Designing a minibinder against the inhibitor of vertebrate lysozyme

A site built mostly from loops poses an awkward chemical problem. Exposed backbone groups lie among prolines, aromatic rings and charged side chains, and a binder must fit this uneven surface while compensating for the water it displaces. The target here, the inhibitor of vertebrate lysozyme from Enterobacterales, presents such a site. All structures and binding effects described below are computed, and none has been measured.

The target sequence is MNLCINNLTRRTIFSLLLISGYGYADSNIVTAEQAMNCNTAATPGTGDACPYPLDVEKADESFRKTVSRAMEKAGLGKLWENEGILRGPQTPLEPVAISGVTWLRSSSCEQHNCGEHYIAYLYQPNLKAFVGLYSNGGKKLLIGNPDADQLRFLQSQ

The starting minibinder, 67 residues long, is MYAYEDDENYYVEVDAIGAGYVIVRVPKADVPDPDEEISVEYYAPGDTSRPHRVDFRVSELEFRRRR

A model of the two together, with the target as the first chain:
């Protein structure tokens, strides 16, 4: 056994005690505003874990309205109505800092076609802003008006 | 393995190696027998180089409450 494992065990014990005491007694994160402070290292299904967009879409009217408006302006209103933000695999909404501003990032795609048909996006609940990159069969379309740093981030997803 | 469901679908949480967790939609119509093993393929978002595959039985999933 080595000392690094023992140090991690000590930290893990404190973390587990705090998480267990607070996570089970409190509410899950379900709105975008709550997600701004989610724990990206938490196991899915624990009380402070980052939420999936499918849950935020149900719980957060401001998210739905902002995303709907942005999708419609991009010519993707039919997609939004029928598939939301694509109904295949999706990642949790997780905070990232871009140019000193915290955004929630996620991506989703068409099951079995994720390399060809996907959306990578950023949402900011305080700014009520949604920007994204839609790809379908190699054709790319911007949603909203991502700035250069946002676009660079979206293209790296 | 954890999952959610609605009237039409199971939503299964999987570890998309190197990309964290993803949730995968499986139509209930495609799973007439929850005790039969099924395979689901998916690509990590933005990556077509290698499909990922997970095998499971719906009867083995741990369903969580939505919210």
């Amino acid at each position: 056994m080595n000392l690094c494992i023992n140090n991690l065990t000590r930290r893990t014990i404190f973390s587990l005690l705090l998480i267990s005491g607070y996570g089970y007694a409190d509410s899950n994160i379900v709105t975008a505003e709550q997600a701004m402070n989610c724990n990206t290292a938490a196991t899915p299904g624990t009380g402070d874990a980052c939420p999936y967009p499918l849950d935020v879409e149900k719980a957060d009217e401001s998210f739905r309205k902002t995303v709907s408006r942005a999708m419609e302006k991009a010519g993707l209103g039919k997609l939004w109505e029928n598939e939301g933000i694509l109904r295949g695999p999706q990642t949790p909404l997780e905070p990232v800092a871009i140019s000193g501003v915290t955004w929630l990032r996620s991506s989703s795609c068409e099951q079995h076609n994720c390399g060809e048909h996907y959306i990578a996006y950023l949402y900011q609940p305080n700014l009520k802003a949604f920007v994204g990159l839609y790809s379908n069969g190699g054709k790319k379309l911007l949603i909203g008006n991502p700035d250069a740093d946002q676009l660079r981030f979206l293209q790296s997803q | 393995m954890y999952a959610y469901e609605d009237d039409e679908n199971y939503y299964v949480e999987v570890d998309a190696i190197g990309a964290g967790y993803v949730i995968v939609r499986v139509p209930k119509a495609d799973v007439p027998d929850p005790d039969e093993e099924i395979s689901v393929e998916y690509y990590a978002p933005g990556d077509t180089s290698r499909p990922h595959r997970v095998d499971f039985r719906v009867s083995e999933l741990e369903f969580r409450r939505r919210r």

Each mutant is made from the template, meaning the best design so far, and is compared with it. Mutations are carried forward only when the mutant ranks higher.

The first mutant changes arginine 64 to phenylalanine in a binder loop. The arginine hydrogen bonds to the backbone of target Pro44 and rests against Gly45. This mutation is predicted to leave binding about as it is. The ring keeps the Gly45 contact without the hydrogen bond, which suggests that the bond is dispensable, although a new salt bridge between binder Asp6 and target Lys58 may compensate.

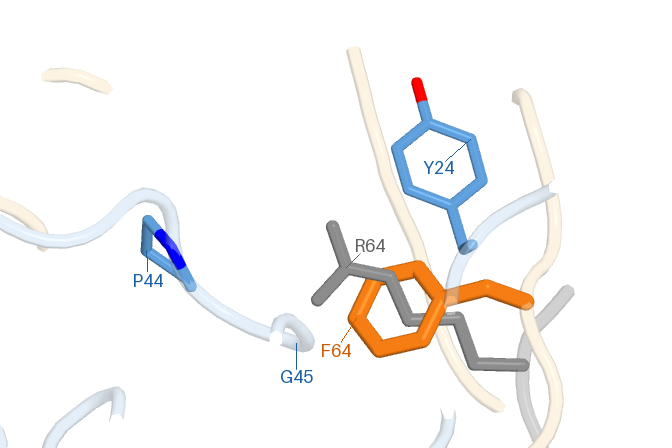
Arginine 64 to phenylalanine, with the old side chain in gray, the new one in orange, and target Tyr24, Pro44 and Gly45 in blue. Dashes in these pictures mark polar contacts in a single prediction; the description keeps to bonds found in a majority of the models.

The next mutant pairs glutamate 13 to leucine, in the second strand, with arginine 64 to glutamate. Glu13 lies against target Tyr52 and hydrogen bonds to it, while Arg64 meets target Pro44 and Gly45. Introduced together, the mutations impair predicted binding. No reliable bound structure emerges, and the loss cannot be assigned to either change.

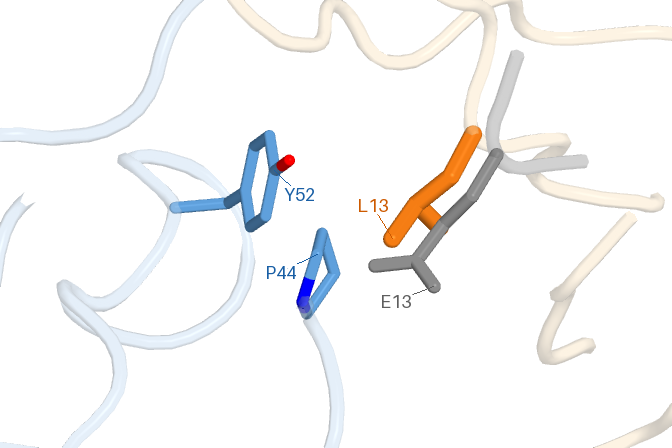
Glutamate 13 to leucine, with target Pro44 and Tyr52.

Proline 45 to lysine alters a loop residue that touches target Thr91. The expected effect is that binding gets neither stronger nor weaker. The lysine keeps that contact and forms a salt bridge with target Glu94, but it also approaches target Arg105. Attraction and repulsion plausibly cancel.

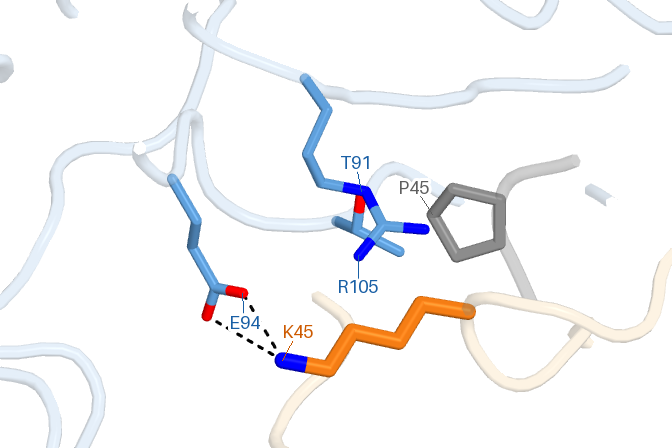
Proline 45 to lysine, with the old binder overlaid on the new pose beside target Thr91, Glu94 and Arg105.

Glutamate 13 to leucine is now combined with arginine 67 to tryptophan. Glu13 bonds to target Tyr52, whereas the terminal Arg67 only grazes target Asn28 and Val30. This mutant is predicted to preserve affinity. Leu13 lies against target Pro44 and Tyr52, and Trp67 finds no lasting partner. Nonpolar contact at position 13 may make up for the lost hydrogen bond.

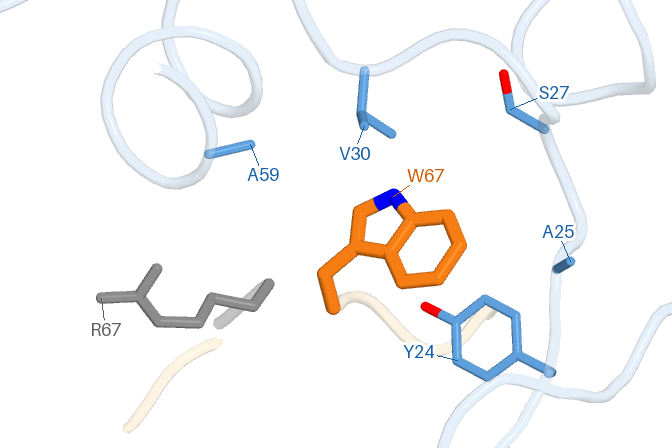
Arginine 67 to tryptophan, with target Tyr24, Ala25, Ser27, Val30 and Ala59.

Isoleucine 23 to glutamine changes a loop residue that contacts target Tyr52, Leu54 and Gln90 and pairs its backbone with that of Gln90. On the prediction, this mutation can be called neutral for binding. Glutamine keeps the Tyr52 contact and the backbone hydrogen bond while giving up the other packing. The tolerance may arise because a bond between backbones needs no particular side chain, provided that it fits.

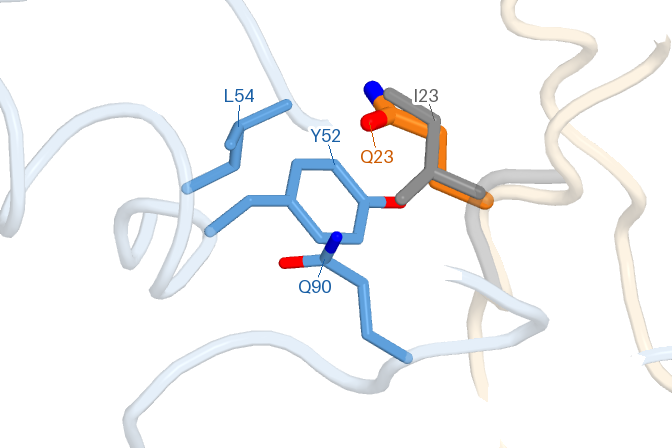
Isoleucine 23 to glutamine, with target Tyr52, Leu54 and Gln90.

Tyrosine 4 to asparagine falls in the first strand, where the tyrosine makes no consistent contact with the target. The mutation weakens predicted binding, and the complex can no longer be modelled with confidence. Interface contacts do not explain this. Asparagine suits strands less well than tyrosine does, so the binder's own fold may suffer.

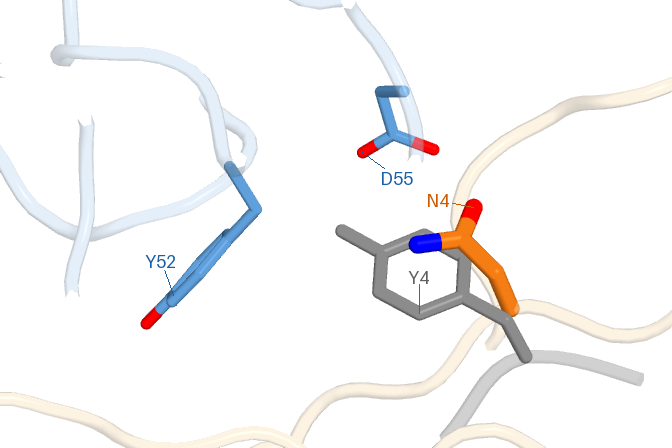
Tyrosine 4 to asparagine, with target Tyr52 and Asp55.

Arginine 67 to tryptophan is next made alone, replacing the residue that brushes target Asn28 and Val30. In this template it is expected to impair binding. The binder's placement becomes uncertain, leaving no contacts to account for the loss. The same mutation is tolerated alongside Leu13, so its effect appears to depend on the rest of the sequence.

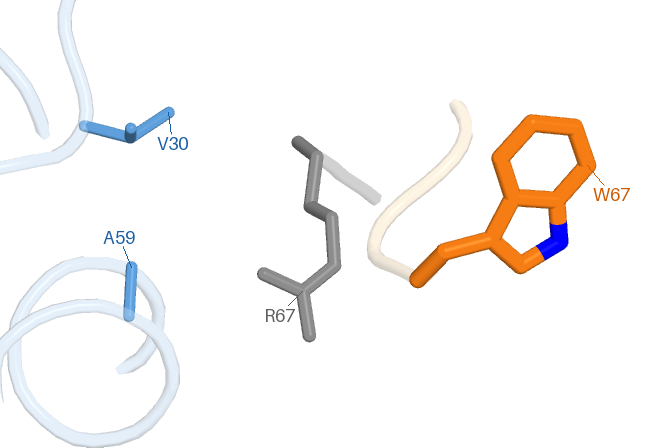
Arginine 67 to tryptophan, overlaid on the template's pose beside target Val30 and Ala59.

Proline 45 to aspartate puts a negative charge on the loop residue that meets target Thr91. The predicted effect is weaker binding, and no convincing docked arrangement is found. Aspartate may be repelled by target Glu94, with which lysine can pair. Loss of proline's rigidity is a poorer explanation, since the lysine mutant loses it too.

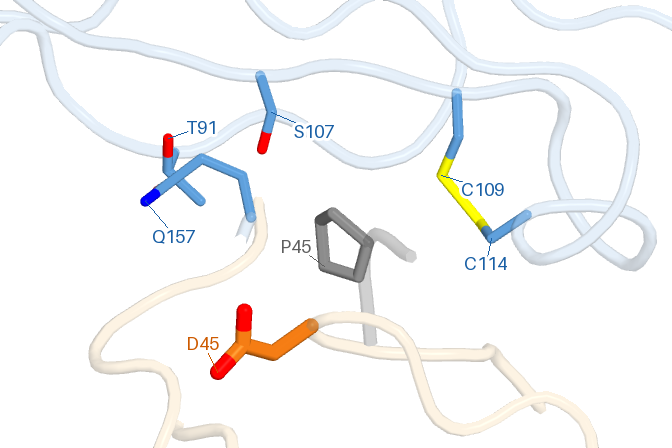
Proline 45 to aspartate, overlaid on the template's pose beside target Thr91, Ser107, Cys109, Cys114 and Gln157.

Arginine 25 to methionine lies in the third strand, where the arginine leans on target Arg87 and hydrogen bonds to its backbone. This mutant is predicted to have lower affinity, and its bound position is unresolved. Methionine is long and flexible like arginine but cannot donate that hydrogen bond, so it may surrender an interaction and offer nothing in return.

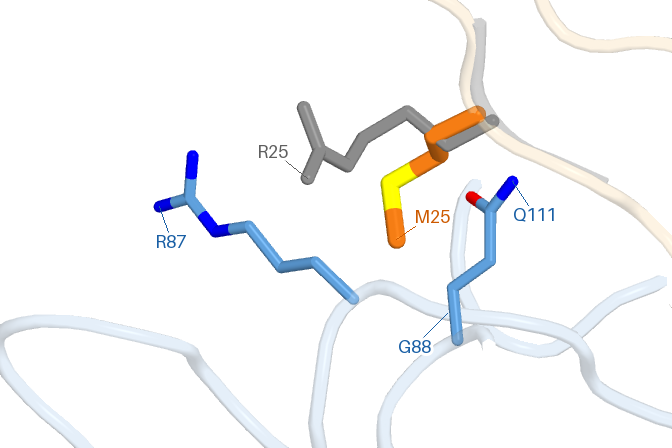
Arginine 25 to methionine, overlaid on the template's pose beside target Arg87, Gly88 and Gln111.

Valine 14 to proline changes a loop residue with no persistent target contact. The prediction makes it a winner for binding, and the mutant becomes the template. Pro14 also stays clear of the target, although binder Tyr21 gains a contact with target Pro92. The benefit is probably indirect, since proline restricts the backbone and may hold the loop in a useful shape.

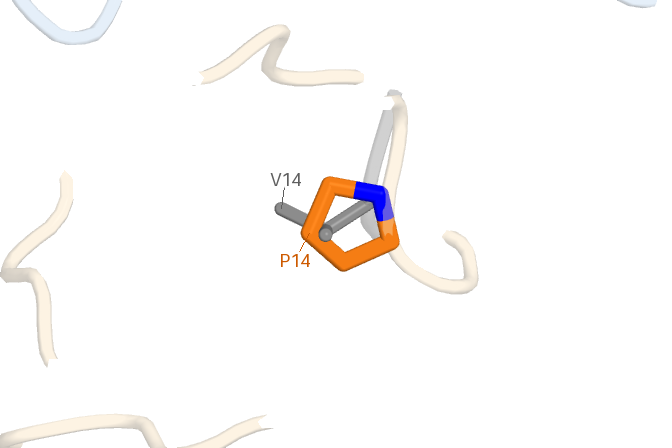
Valine 14 to proline, with no target residue near enough to be drawn.

On this template, arginine 25 to proline is combined with arginine 65 to glutamate. Arg25 hydrogen bonds to the backbone of target Arg87, and Arg65, in a loop, makes only glancing contact with target Asp26. The pair greatly strengthens predicted binding, and both mutations pass into the template. The binder shifts, with Pro25 settling against target Gly88 and Glu65 making no stable contact. Binder Tyr21 gains a hydrogen bond to the backbone of target Ala41, and binder Glu41 gains one to that of target Cys114. A compact ring against a glycine may allow a closer fit, though this mutant alone cannot divide the credit.

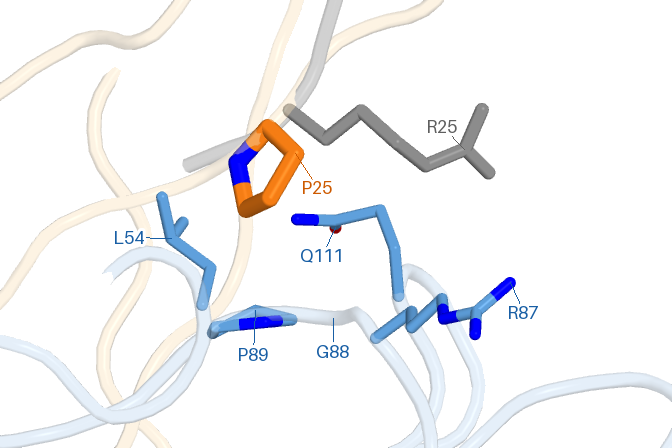
Arginine 25 to proline, with target Leu54, Arg87, Gly88, Pro89 and Gln111.

Tyrosine 4 to phenylalanine removes the hydroxyl from a strand residue that now just reaches target Pro44. When introduced, it impairs modelled binding. The binder adopts a different pose, in which Phe4 has no regular target partner. Since asparagine also fares worse here, both ring and hydroxyl may matter, but the contacts do not show why.

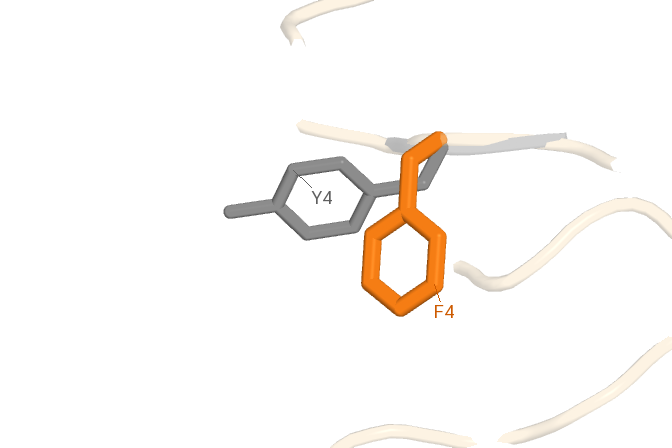
Tyrosine 4 to phenylalanine, with the old binder overlaid on the new pose and no target residue near enough to be drawn.

Proline 25 to arginine restores the original residue at the position touching target Gly88, while keeping binder Glu65. The computed effect is much weaker binding. The arginine now brings its positive charge close to target Arg87. This reversion isolates position 25 and shows that the template's predicted advantage depends on the proline. Avoiding repulsion is probably only part of the reason, because uncharged methionine does worse than arginine in the starting design. Proline's shape and rigidity presumably count as well.

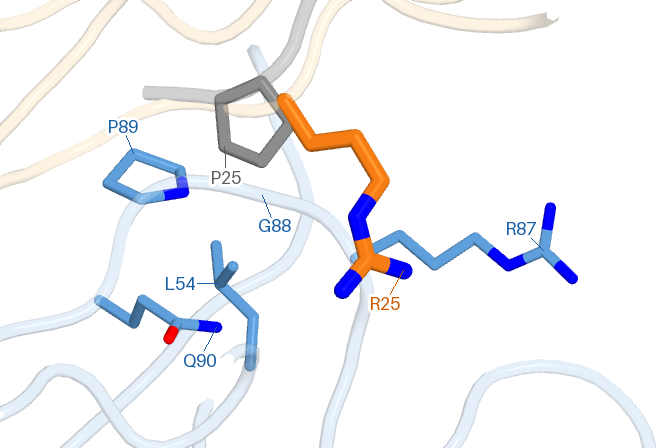
Proline 25 to arginine, with target Leu54, Arg87, Gly88, Pro89 and Gln90.

Valine 22 to threonine alters a loop residue that sits against target Gln90 and hydrogen bonds through its own backbone to target Tyr52. The mutant is predicted to have far lower affinity, and it yields no trustworthy complex. The two side chains are nearly the same shape, so the cost may come from placing a hydroxyl where a methyl group was sheltered from water.

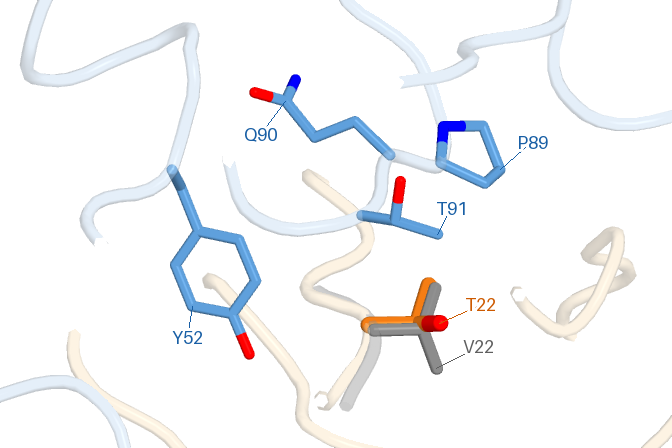
Valine 22 to threonine, overlaid on the template's pose beside target Tyr52, Pro89, Gln90 and Thr91.

Another mutant joins proline 25 to histidine with glycine 46 to threonine. Pro25 rests on target Gly88, and the loop residue Gly46 skims target Arg105, Ser156 and Gln157. By the prediction, this pair is a heavy loser for binding. The binder cannot be placed reliably. Losing the proline could be enough, as the reversion suggests, but threonine might also strain a loop shaped around glycine.

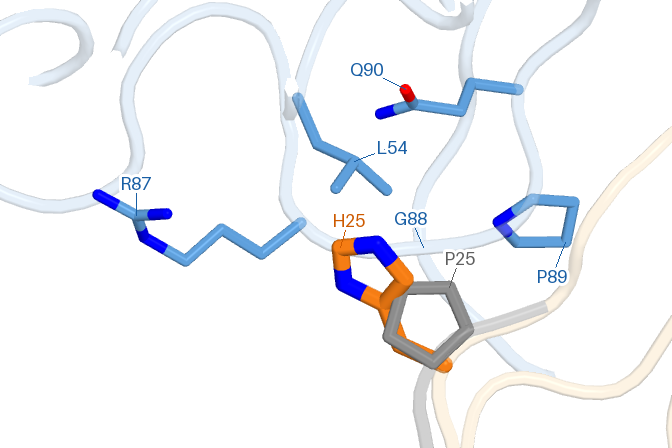
Proline 25 to histidine, with target Leu54, Arg87, Gly88, Pro89 and Gln90.

Isoleucine 23 to tryptophan enlarges the residue that contacts target Tyr52 and Gln90 and bonds to the latter's backbone. The mutation greatly weakens predicted binding. Tryptophan keeps these interactions and reaches target Asp55, but the binder shifts, and its Tyr21 loses hold of target Ala41, Ala42 and Thr43. Given the earlier tolerance of glutamine, bulk is the likely problem, with a local gain in contact disturbing the fit nearby.

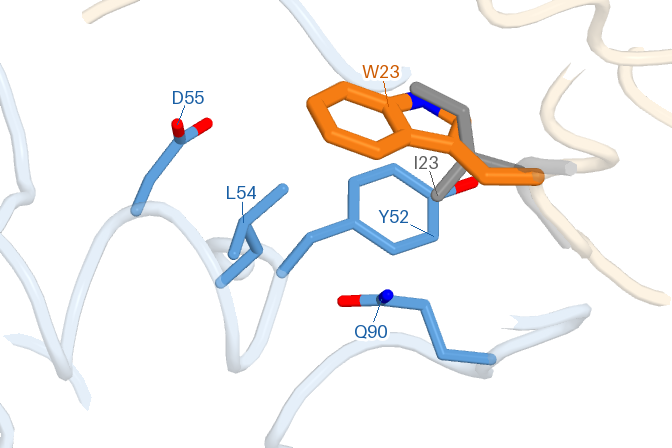
Isoleucine 23 to tryptophan, with target Tyr52, Leu54, Asp55 and Gln90.

Tyrosine 43 to phenylalanine changes a loop residue that lies against target Cys109, Cys114 and Tyr118 and hydrogen bonds to the backbone of Cys114. Introduced into the template, it greatly improves predicted binding and is kept. Phenylalanine retains the packing without the hydrogen bond. This largely nonpolar patch may prefer a plain ring, because a hydroxyl must shed water to enter and its bond may not repay that cost.

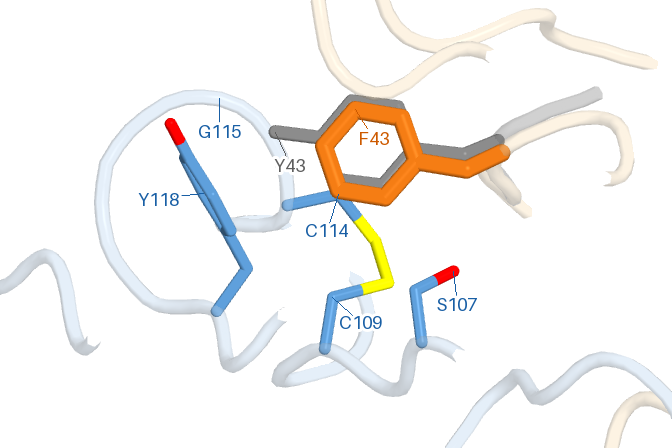
Tyrosine 43 to phenylalanine, with target Ser107, Cys109, Cys114, Gly115 and Tyr118.

This mutant is the best design overall. It carries valine 14 to proline, arginine 25 to proline, tyrosine 43 to phenylalanine and arginine 65 to glutamate. It ranks far above the starting design, and its interface is predicted with confidence.

Its sequence is MYAYEDDENYYVEPDAIGAGYVIVPVPKADVPDPDEEISVEYFAPGDTSRPHRVDFRVSELEFRERR

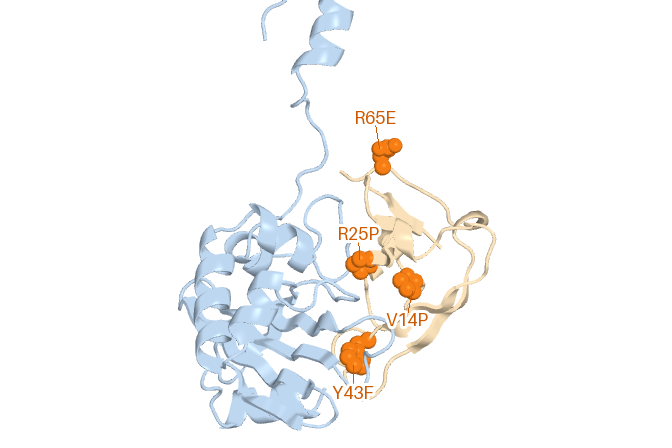
The whole final complex, with the target in pale blue, the binder in pale orange and the side chains that differ from the start as orange spheres.

Against this target, the predictions favor an interface centered on binder residues 21 to 25. Tyr21 covers target Ala41 through Pro44 and touches Pro92. Binder Val22 and Ile23 engage target Tyr52 and Gln90 through packing and backbone hydrogen bonds, while binder Val24 and Pro25 meet target Pro89 and Gly88. In a second patch, binder Phe43 lies on target Cys109, Cys114 and Tyr118, and binder Glu41 bonds to the backbone of target Asn113 and Cys114. At the binder's tail, Arg66 and Arg67 form salt bridges with target Asp55 and Asp26, respectively.

The favored side chains are a small nonpolar one at binder position 22, one of moderate size at 23, proline at 25 and an aromatic ring without a hydroxyl at 43. Pro14 and Tyr4 appear to help indirectly. The predictions argue against a hydroxyl at 22, great bulk at 23, a long flexible side chain at 25 and a negative charge at 45. On the whole, they favor compact side chains that fit the target's loops closely and leave the binder well placed to hydrogen bond with their backbone.